# Shaping a minibinder against the transposase RayT

Our target is RayT, a REP element-mobilizing transposase from Lentisphaerota, or possibly one domain of it. The site is a strand edge flanked by helices, and our binder has 65 residues. All the structures and binding effects here come from computation, with nothing measured.

Target sequence: MSYTRLMYHIVFRTKRSIPALSVEHETSFYSYVWGIIKNKKSVLYRIGGMPDHVHILIDLHPSLSLSDFIREMKTATNGWLKDHHQEFPLFIGWGDGYAAFSYSLSEKDAIINYIINQKEHHKTVSFAEEYRQFIVANGCEVDERFFLND

Starting binder: DDDDDNYTFFAVIRYYDKYGNRWTVAVFSESKKEVIKAFEAEYAELNRSPDKKIISYKIGYFKNQ

A model of the two together, with the target as the first chain:
Amino acid sequence: MSYTRLMYHIVFRTKRSIPALSVEHETSFYSYVWGIIKNKKSVLYRIGGMPDHVHILIDLHPSLSLSDFIREMKTATNGWLKDHHQEFPLFIGWGDGYAAFSYSLSEKDAIINYIINQKEHHKTVSFAEEYRQFIVANGCEVDERFFLND
Amino acid sequence: DDDDDNYTFFAVIRYYDKYGNRWTVAVFSESKKEVIKAFEAEYAELNRSPDKKIISYKIGYFKNQ
């Protein structure tokens, strides 16, 4: 018997940061994402965000590559959201790319609290600023040539 | 417990941050106990934050297909 705990915090945005994830219907979208994760034998801890982006905290099944999992999820949810155009009329697709970082189980509550209590941004708060902070806080450098330019 | 295996439970909390941005956090599980524990923890954390204002919440379930 093998034992795994492969926890990831995944973030990606709607194309051009359009606020397309309608508040009135987002719970049905989140439920669809949960169904995908469950069908891939993985565990969803939290899902949420704002109308222009999604935060997912997951324990990924060890047989799955992270990149394939995210690509397949973005593909499936893209199709689902477009099929539900009446509920999500502003959705035209996901933005290119994603950010994903791994964490230990002992960090789970801290990550959940971080998602809930995101650091204050002065004057205005945009996805671009939150995303930059997330990437930098996890030890990566932002290449401005390719940052959110789709 | 067998009924838990036939149902998915969820909790959703919506809140404003300090700038008036609307956020959602949700949890889904086949374990009612896990969902309630998560809801209570998230609600308490949001409620004690001076910069967050809870708008609404929902705890519910649906039968697995």

At the outset, the binder's second strand pairs with target Ile47 and Gly49. To one side lies the target helix bearing Glu26, Tyr30 and Trp34; to the other, the helix bearing Ile116. Each variant mutates the running best, initially this design.

## Lys18→Asp + Ser49→Gln + Phe62→Ala

What this variant does to predicted binding, relative to the running best, is reduce it sharply. Binder Lys18 lies against target Glu120, where aspartate could be repelled. Ser49 only grazes target Asn117, and Phe62 target Ser31 and Trp34. The variant has no reliable pose, and we cannot single out a cause.

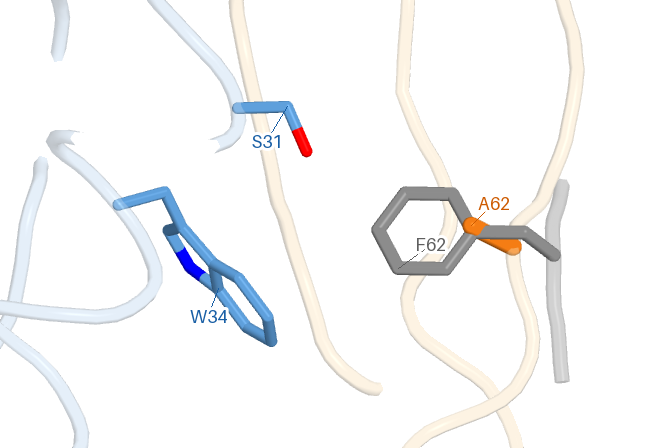
Phe62→Ala overlaid on the earlier pose near target Ser31 and Trp34, with the old side chain gray, the new one orange and target residues blue. Dashes in these pictures mark polar contacts in a single prediction; a bond that most other predictions lack is treated as absent in the text.

## Ser49→Asp

The affinity forecast for Ser49→Asp is a steep decline. The binder's serine hardly meets target Asn117, yet replacing it alone leaves the placement uncertain. The contacts don't explain this.

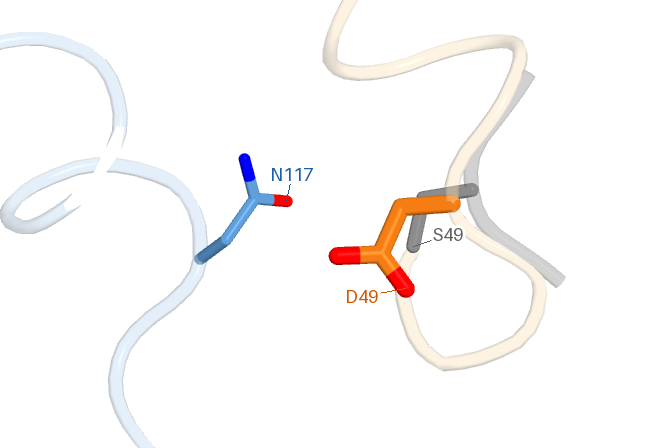
Ser49→Asp overlaid on the earlier pose, beside target Asn117.

## Thr8→Phe + Thr24→Asn + Ala38→Arg

These mutations make predicted binding much weaker, with no dependable pose. Binder Thr24 pairs with target Gly49, hydrogen-bonds to Glu26 and rests against Tyr30; asparagine suits a strand less well. Phe8 might also crowd target Trp34, and Arg38 brings positive charge near target Arg46.

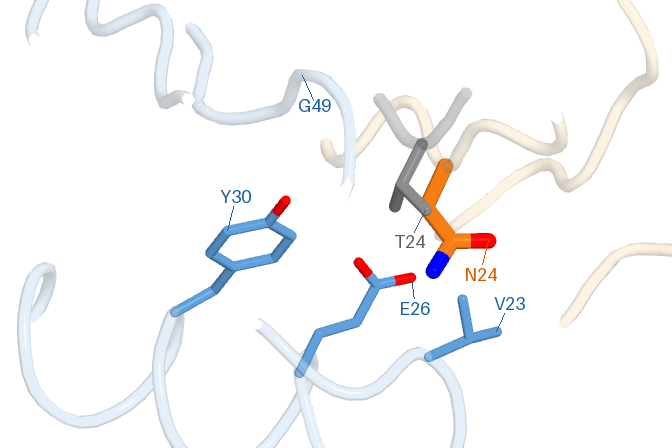
Thr24→Asn overlaid on the earlier pose, among target Val23, Glu26, Tyr30 and Gly49.

## Trp23→Met + Val27→Tyr

What this pair does to modelled binding is cut it severely. Binder Trp23 spreads across target Gly49, Met50, His53, Gln118 and Glu130, a surface that slender methionine probably cannot cover. Tyr27 also adds bulk where valine skims target Tyr45 and Arg46. Either could explain why no convincing complex emerges.

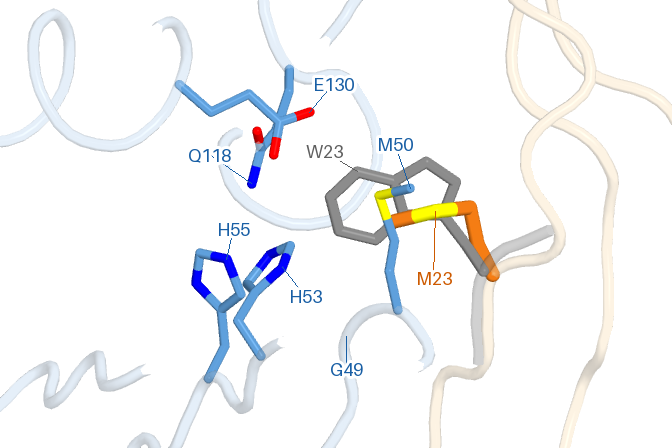
Trp23→Met overlaid on the earlier pose, near target Gly49, Met50, His53 and Gln118.

## Ala11→Tyr + Phe62→Tyr

Predicted affinity here shows an improvement over the running best. Binder Tyr62 hydrogen-bonds to target Ser31, which phenylalanine, lacking a hydroxyl, only brushes. Position 11 has no stable target contact before or after. Binder Val12 gains packing with target Thr27, while Glu42 and Glu45 lose theirs with target Arg46 and Asn113. The new bond may be the reason, though it isn't isolated. Both tyrosines carry forward.

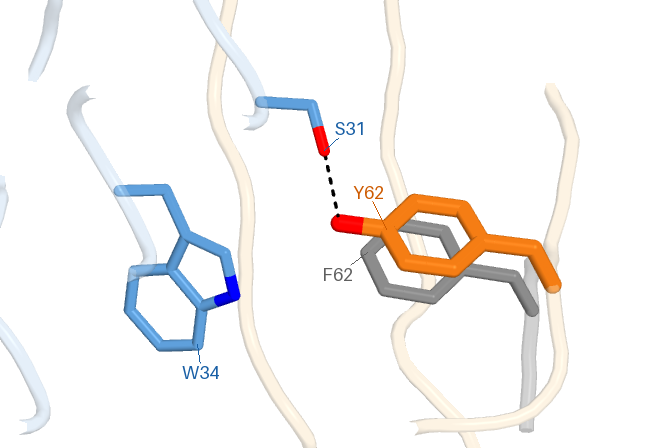
Phe62→Tyr beside target Ser31 and Trp34.

## Glu30→Asn

Glu30→Asn makes computed binding far weaker, and the pose becomes doubtful. The binder's glutamate leans on target Trp34 and forms a salt bridge with Lys38. Shorter, neutral asparagine probably lacks both the reach and the charge for that job.

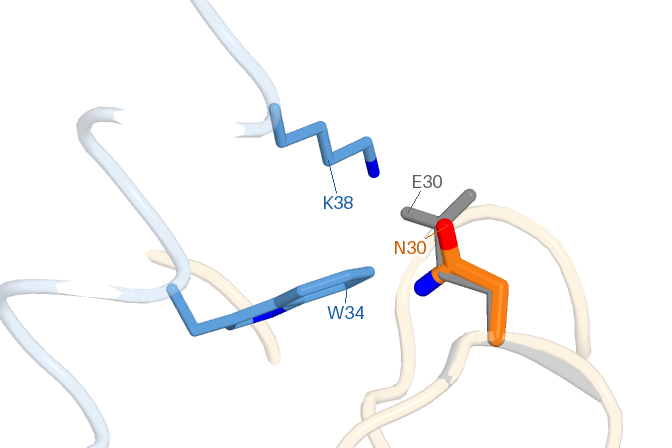
Glu30→Asn overlaid on the earlier pose, near target Trp34 and Lys38.

## Phe28→Trp

What Phe28→Trp does to predicted binding is lower it greatly. Binder Phe28 nestles among target Tyr30, Ser31, Trp34, Leu44 and Ile47. Tryptophan yields no trustworthy pose, which suggests that this largely hydrophobic pocket has no room for a second ring.

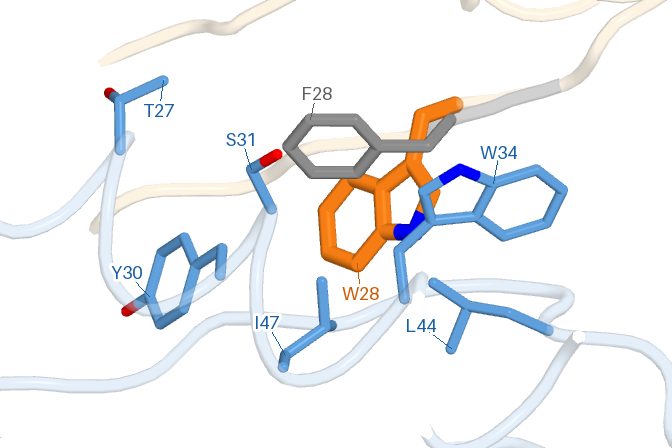
Phe28→Trp overlaid on the earlier pose, among target Tyr30, Ser31, Trp34, Leu44 and Ile47.

## Arg14→Glu + Tyr19→Lys + Glu30→Asp

Expected affinity shows a large decline, with no settled placement. Binder Arg14 forms a salt bridge with target Glu26, so reversing its charge invites repulsion. Lys19 gives up a ring that touches target Val125 and a hydrogen bond to the Glu120 backbone. Asp30 keeps its charge but may fall short of target Lys38. We cannot separate these effects.

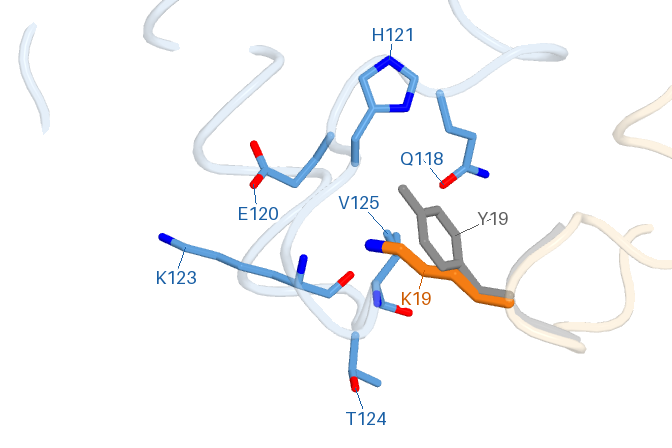
Tyr19→Lys overlaid on the earlier pose, near target Glu120, His121, Lys123 and Val125.

## Phe10→Leu + Arg22→Leu + Thr24→Val

This trio makes modelled binding much weaker and leaves the complex unresolved. Binder Phe10 just reaches target Thr27, and Arg22 lies against target Val23. Valine mimics the shape of Thr24 but cannot hydrogen-bond to target Glu26, a plausible contributor.

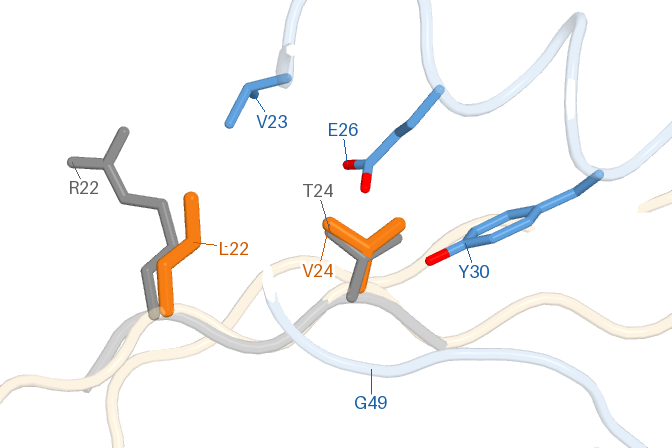
Thr24→Val and Arg22→Leu overlaid on the earlier pose, near target Val23, Glu26, Tyr30 and Gly49.

## Val12→Thr + Thr24→Leu

What these mutations do to predicted binding is reduce it drastically, again without a credible pose. Thr12 makes the binder more polar against target Thr27, and Leu24 removes the hydroxyl serving target Glu26. Asparagine, valine and leucine at position 24 all fare poorly, suggesting threonine matters, though each arrives with other mutations.

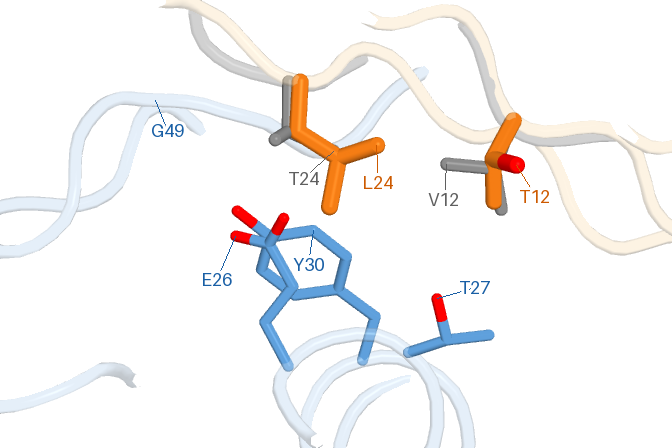
Thr24→Leu and Val12→Thr overlaid on the earlier pose, near target Glu26, Thr27 and Tyr30.

## Leu46→Trp + Asn64→Asp

The affinity prediction is a major decline. Binder Asp64 turns a glancing contact with target Lys38 into a salt bridge, and Trp23 gains target Lys119. But Trp46 loses leucine's hold on target Ile116, while binder Arg14 and Tyr19 lose packing with target Val23 and Val125. The lost packing may outweigh an added charge pair.

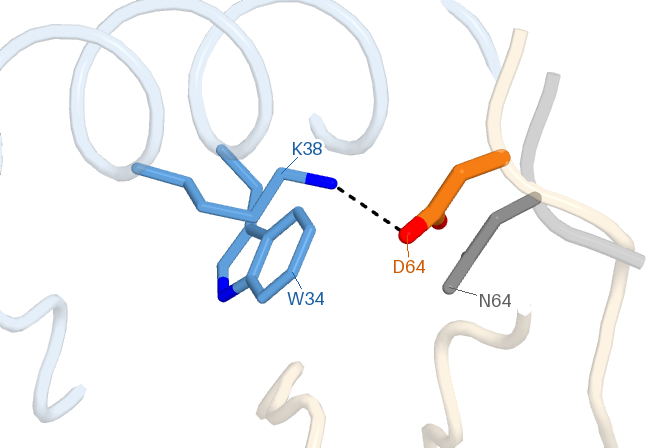
Asn64→Asp near target Trp34 and Lys38.

## Tyr15→Ile + Val25→Gln

These two make computed binding far weaker, with no clear docking position. Binder Tyr15 lightly touches target Ile116, and Val25 sits against target Arg46. Isoleucine removes an aromatic ring and hydroxyl, while glutamine puts a flexible polar group in the pairing strand. Either might be costly.

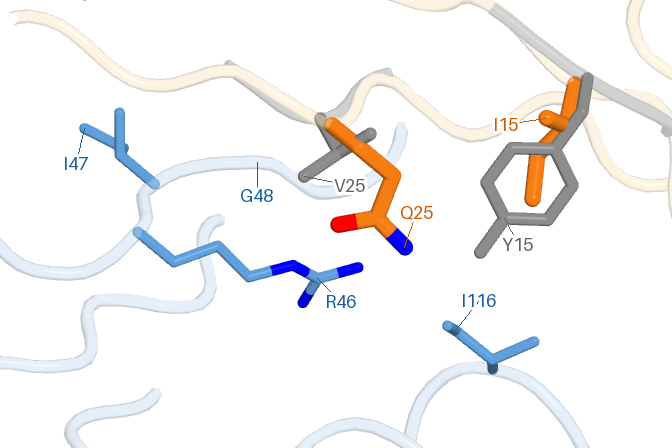
Val25→Gln and Tyr15→Ile overlaid on the earlier pose, near target Arg46, Ile47, Gly48 and Ile116.

## Val12→Phe + Ala26→Gly

What this variant does to expected binding is weaken it greatly, leaving the pose in doubt. Binder Ala26 shares a backbone hydrogen bond with target Ile47. Glycine can make that bond too, but its flexibility may loosen the strand. Phenylalanine may also fit poorly where Val12 meets target Thr27.

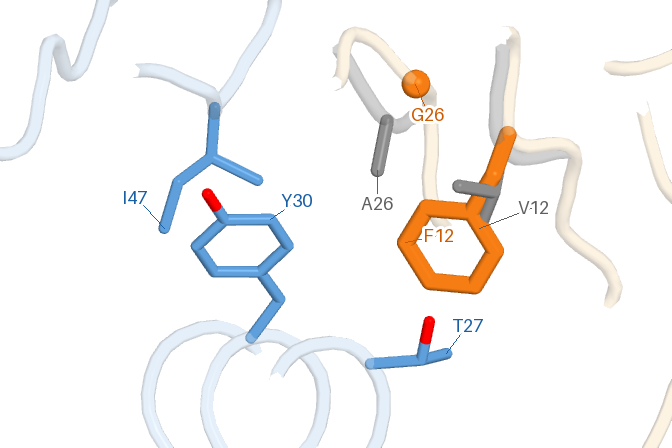
Val12→Phe and Ala26→Gly overlaid on the earlier pose, near target Thr27, Tyr30 and Ile47.

## Glu42→Asp

Predicted affinity for Glu42→Asp marks an improvement. In the binder's helix, aspartate keeps the salt bridge to target Arg46 and adds packing against it, perhaps because the shorter side chain fits more snugly. Binder Tyr11 now hydrogen-bonds to Arg46 too, Thr8 bonds to target Trp34, and Arg14 packs against target Glu26. Binder Val25 and Lys52 lose packing with target Arg46 and Ile116, respectively. Asp42 carries forward.

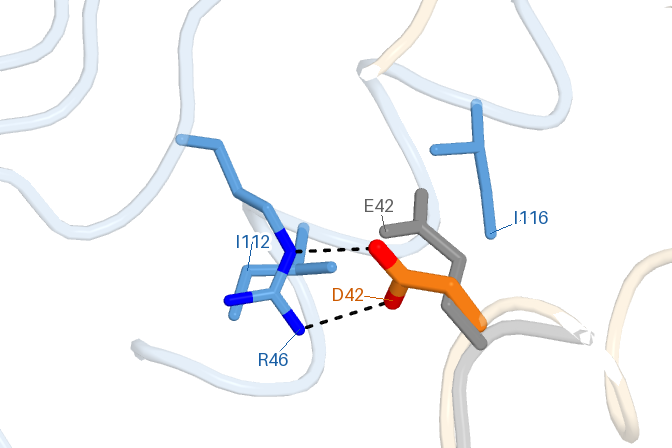
Glu42→Asp near target Arg46, Ile112 and Ile116.

## Val25→Ile + Arg48→Ser + Lys52→Leu

This combination makes predicted binding stronger. Binder Ile25 presses against target Arg46, which valine by now only skirts; the extra carbon may fill a gap. Position 48 has no lasting target contact either way. Leu52 keeps lysine's packing with target Asn117 but loses the hydrogen bond to its backbone, and binder Lys18 loses its salt bridge to target Glu120. The credit cannot be divided, and all three carry forward.

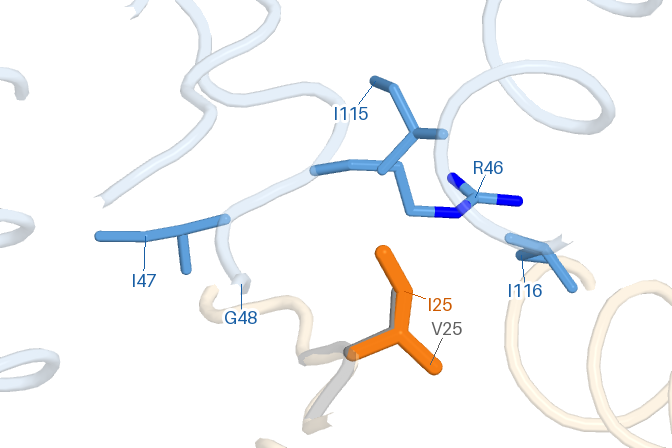
Val25→Ile near target Arg46, Ile47, Gly48 and Ile116.

## Phe10→Glu + Val27→Ala + Ser29→Leu

What this set does to modelled binding is reduce it heavily, with no firm pose. Ala27 trims the binder's packing surface against target Arg46. Glu10 replaces a ring with a charge near target Thr27, and Leu29 adds bulk near target Trp34. Those last two positions make only marginal contact, so they might act through the binder's fold.

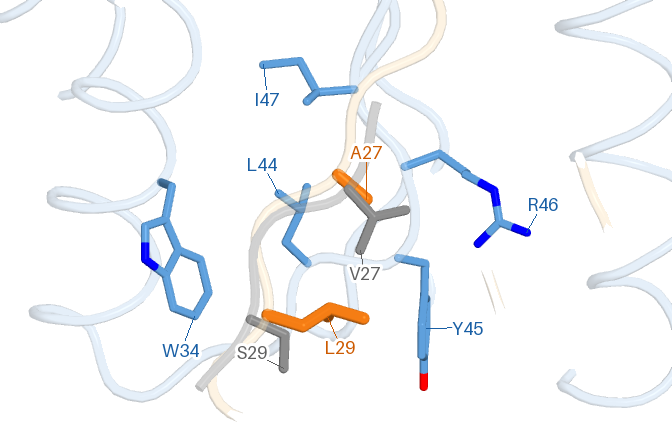
Val27→Ala and Ser29→Leu overlaid on the earlier pose, near target Trp34, Tyr45 and Arg46.

## Ala41→Leu

The affinity forecast shows no real departure from the running best. Neither side chain at this binder helix position keeps contact with the target, which may explain the indifference. Alanine stays.

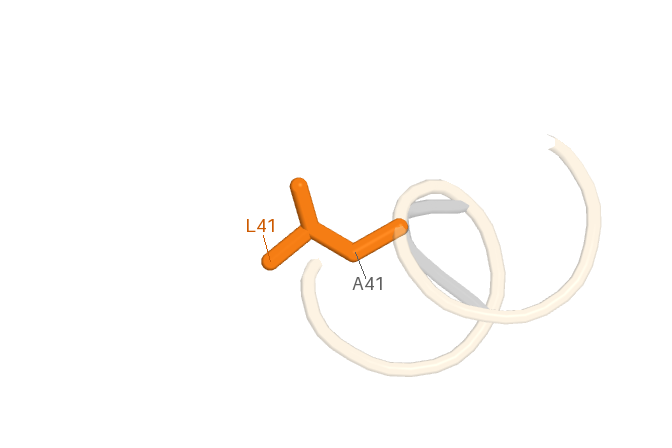
Ala41→Leu, with no target residue close enough to draw.

## The resulting design

The overall best carries Ala11→Tyr + Val25→Ile + Glu42→Asp + Arg48→Ser + Lys52→Leu + Phe62→Tyr. It is predicted to bind far better than the start, with a confidently modelled interface.

Final binder: DDDDDNYTFFYVIRYYDKYGNRWTIAVFSESKKEVIKAFEADYAELNSSPDLKIISYKIGYYKNQ

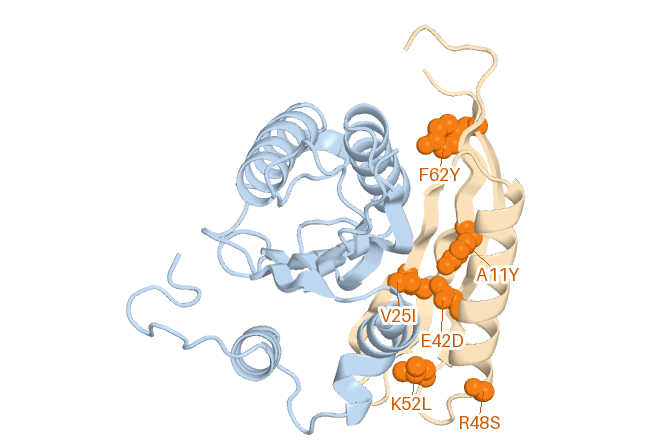
The whole final complex, target pale blue and binder pale orange, with side chains that differ from the start as orange spheres.

## What RayT wants from a binder

The predictions favor a strand that pairs through binder Thr24 and Ala26 with target Gly49 and Ile47. It carries a broad tryptophan at 23 over target Met50 and His53, and phenylalanine at 28 in the pocket beside target Trp34.

Around it, they favor complementary charges: binder Arg14 for target Glu26, Glu30 for target Lys38, and a short Asp42 for target Arg46. That arginine also takes packing from binder Ile25 and Val27 and a hydrogen bond from Tyr11. Binder Leu46 covers target Ile116, and the hydroxyls of Thr24 and Tyr62 suit target Glu26 and Ser31.

The clearest things to avoid, each tested alone, are tryptophan at binder position 28, asparagine at 30 and aspartate at 49. With less certainty, the predictions also argue against replacing binder Trp23 or Thr24, reversing the charge at 14, or putting glycine in the pairing strand.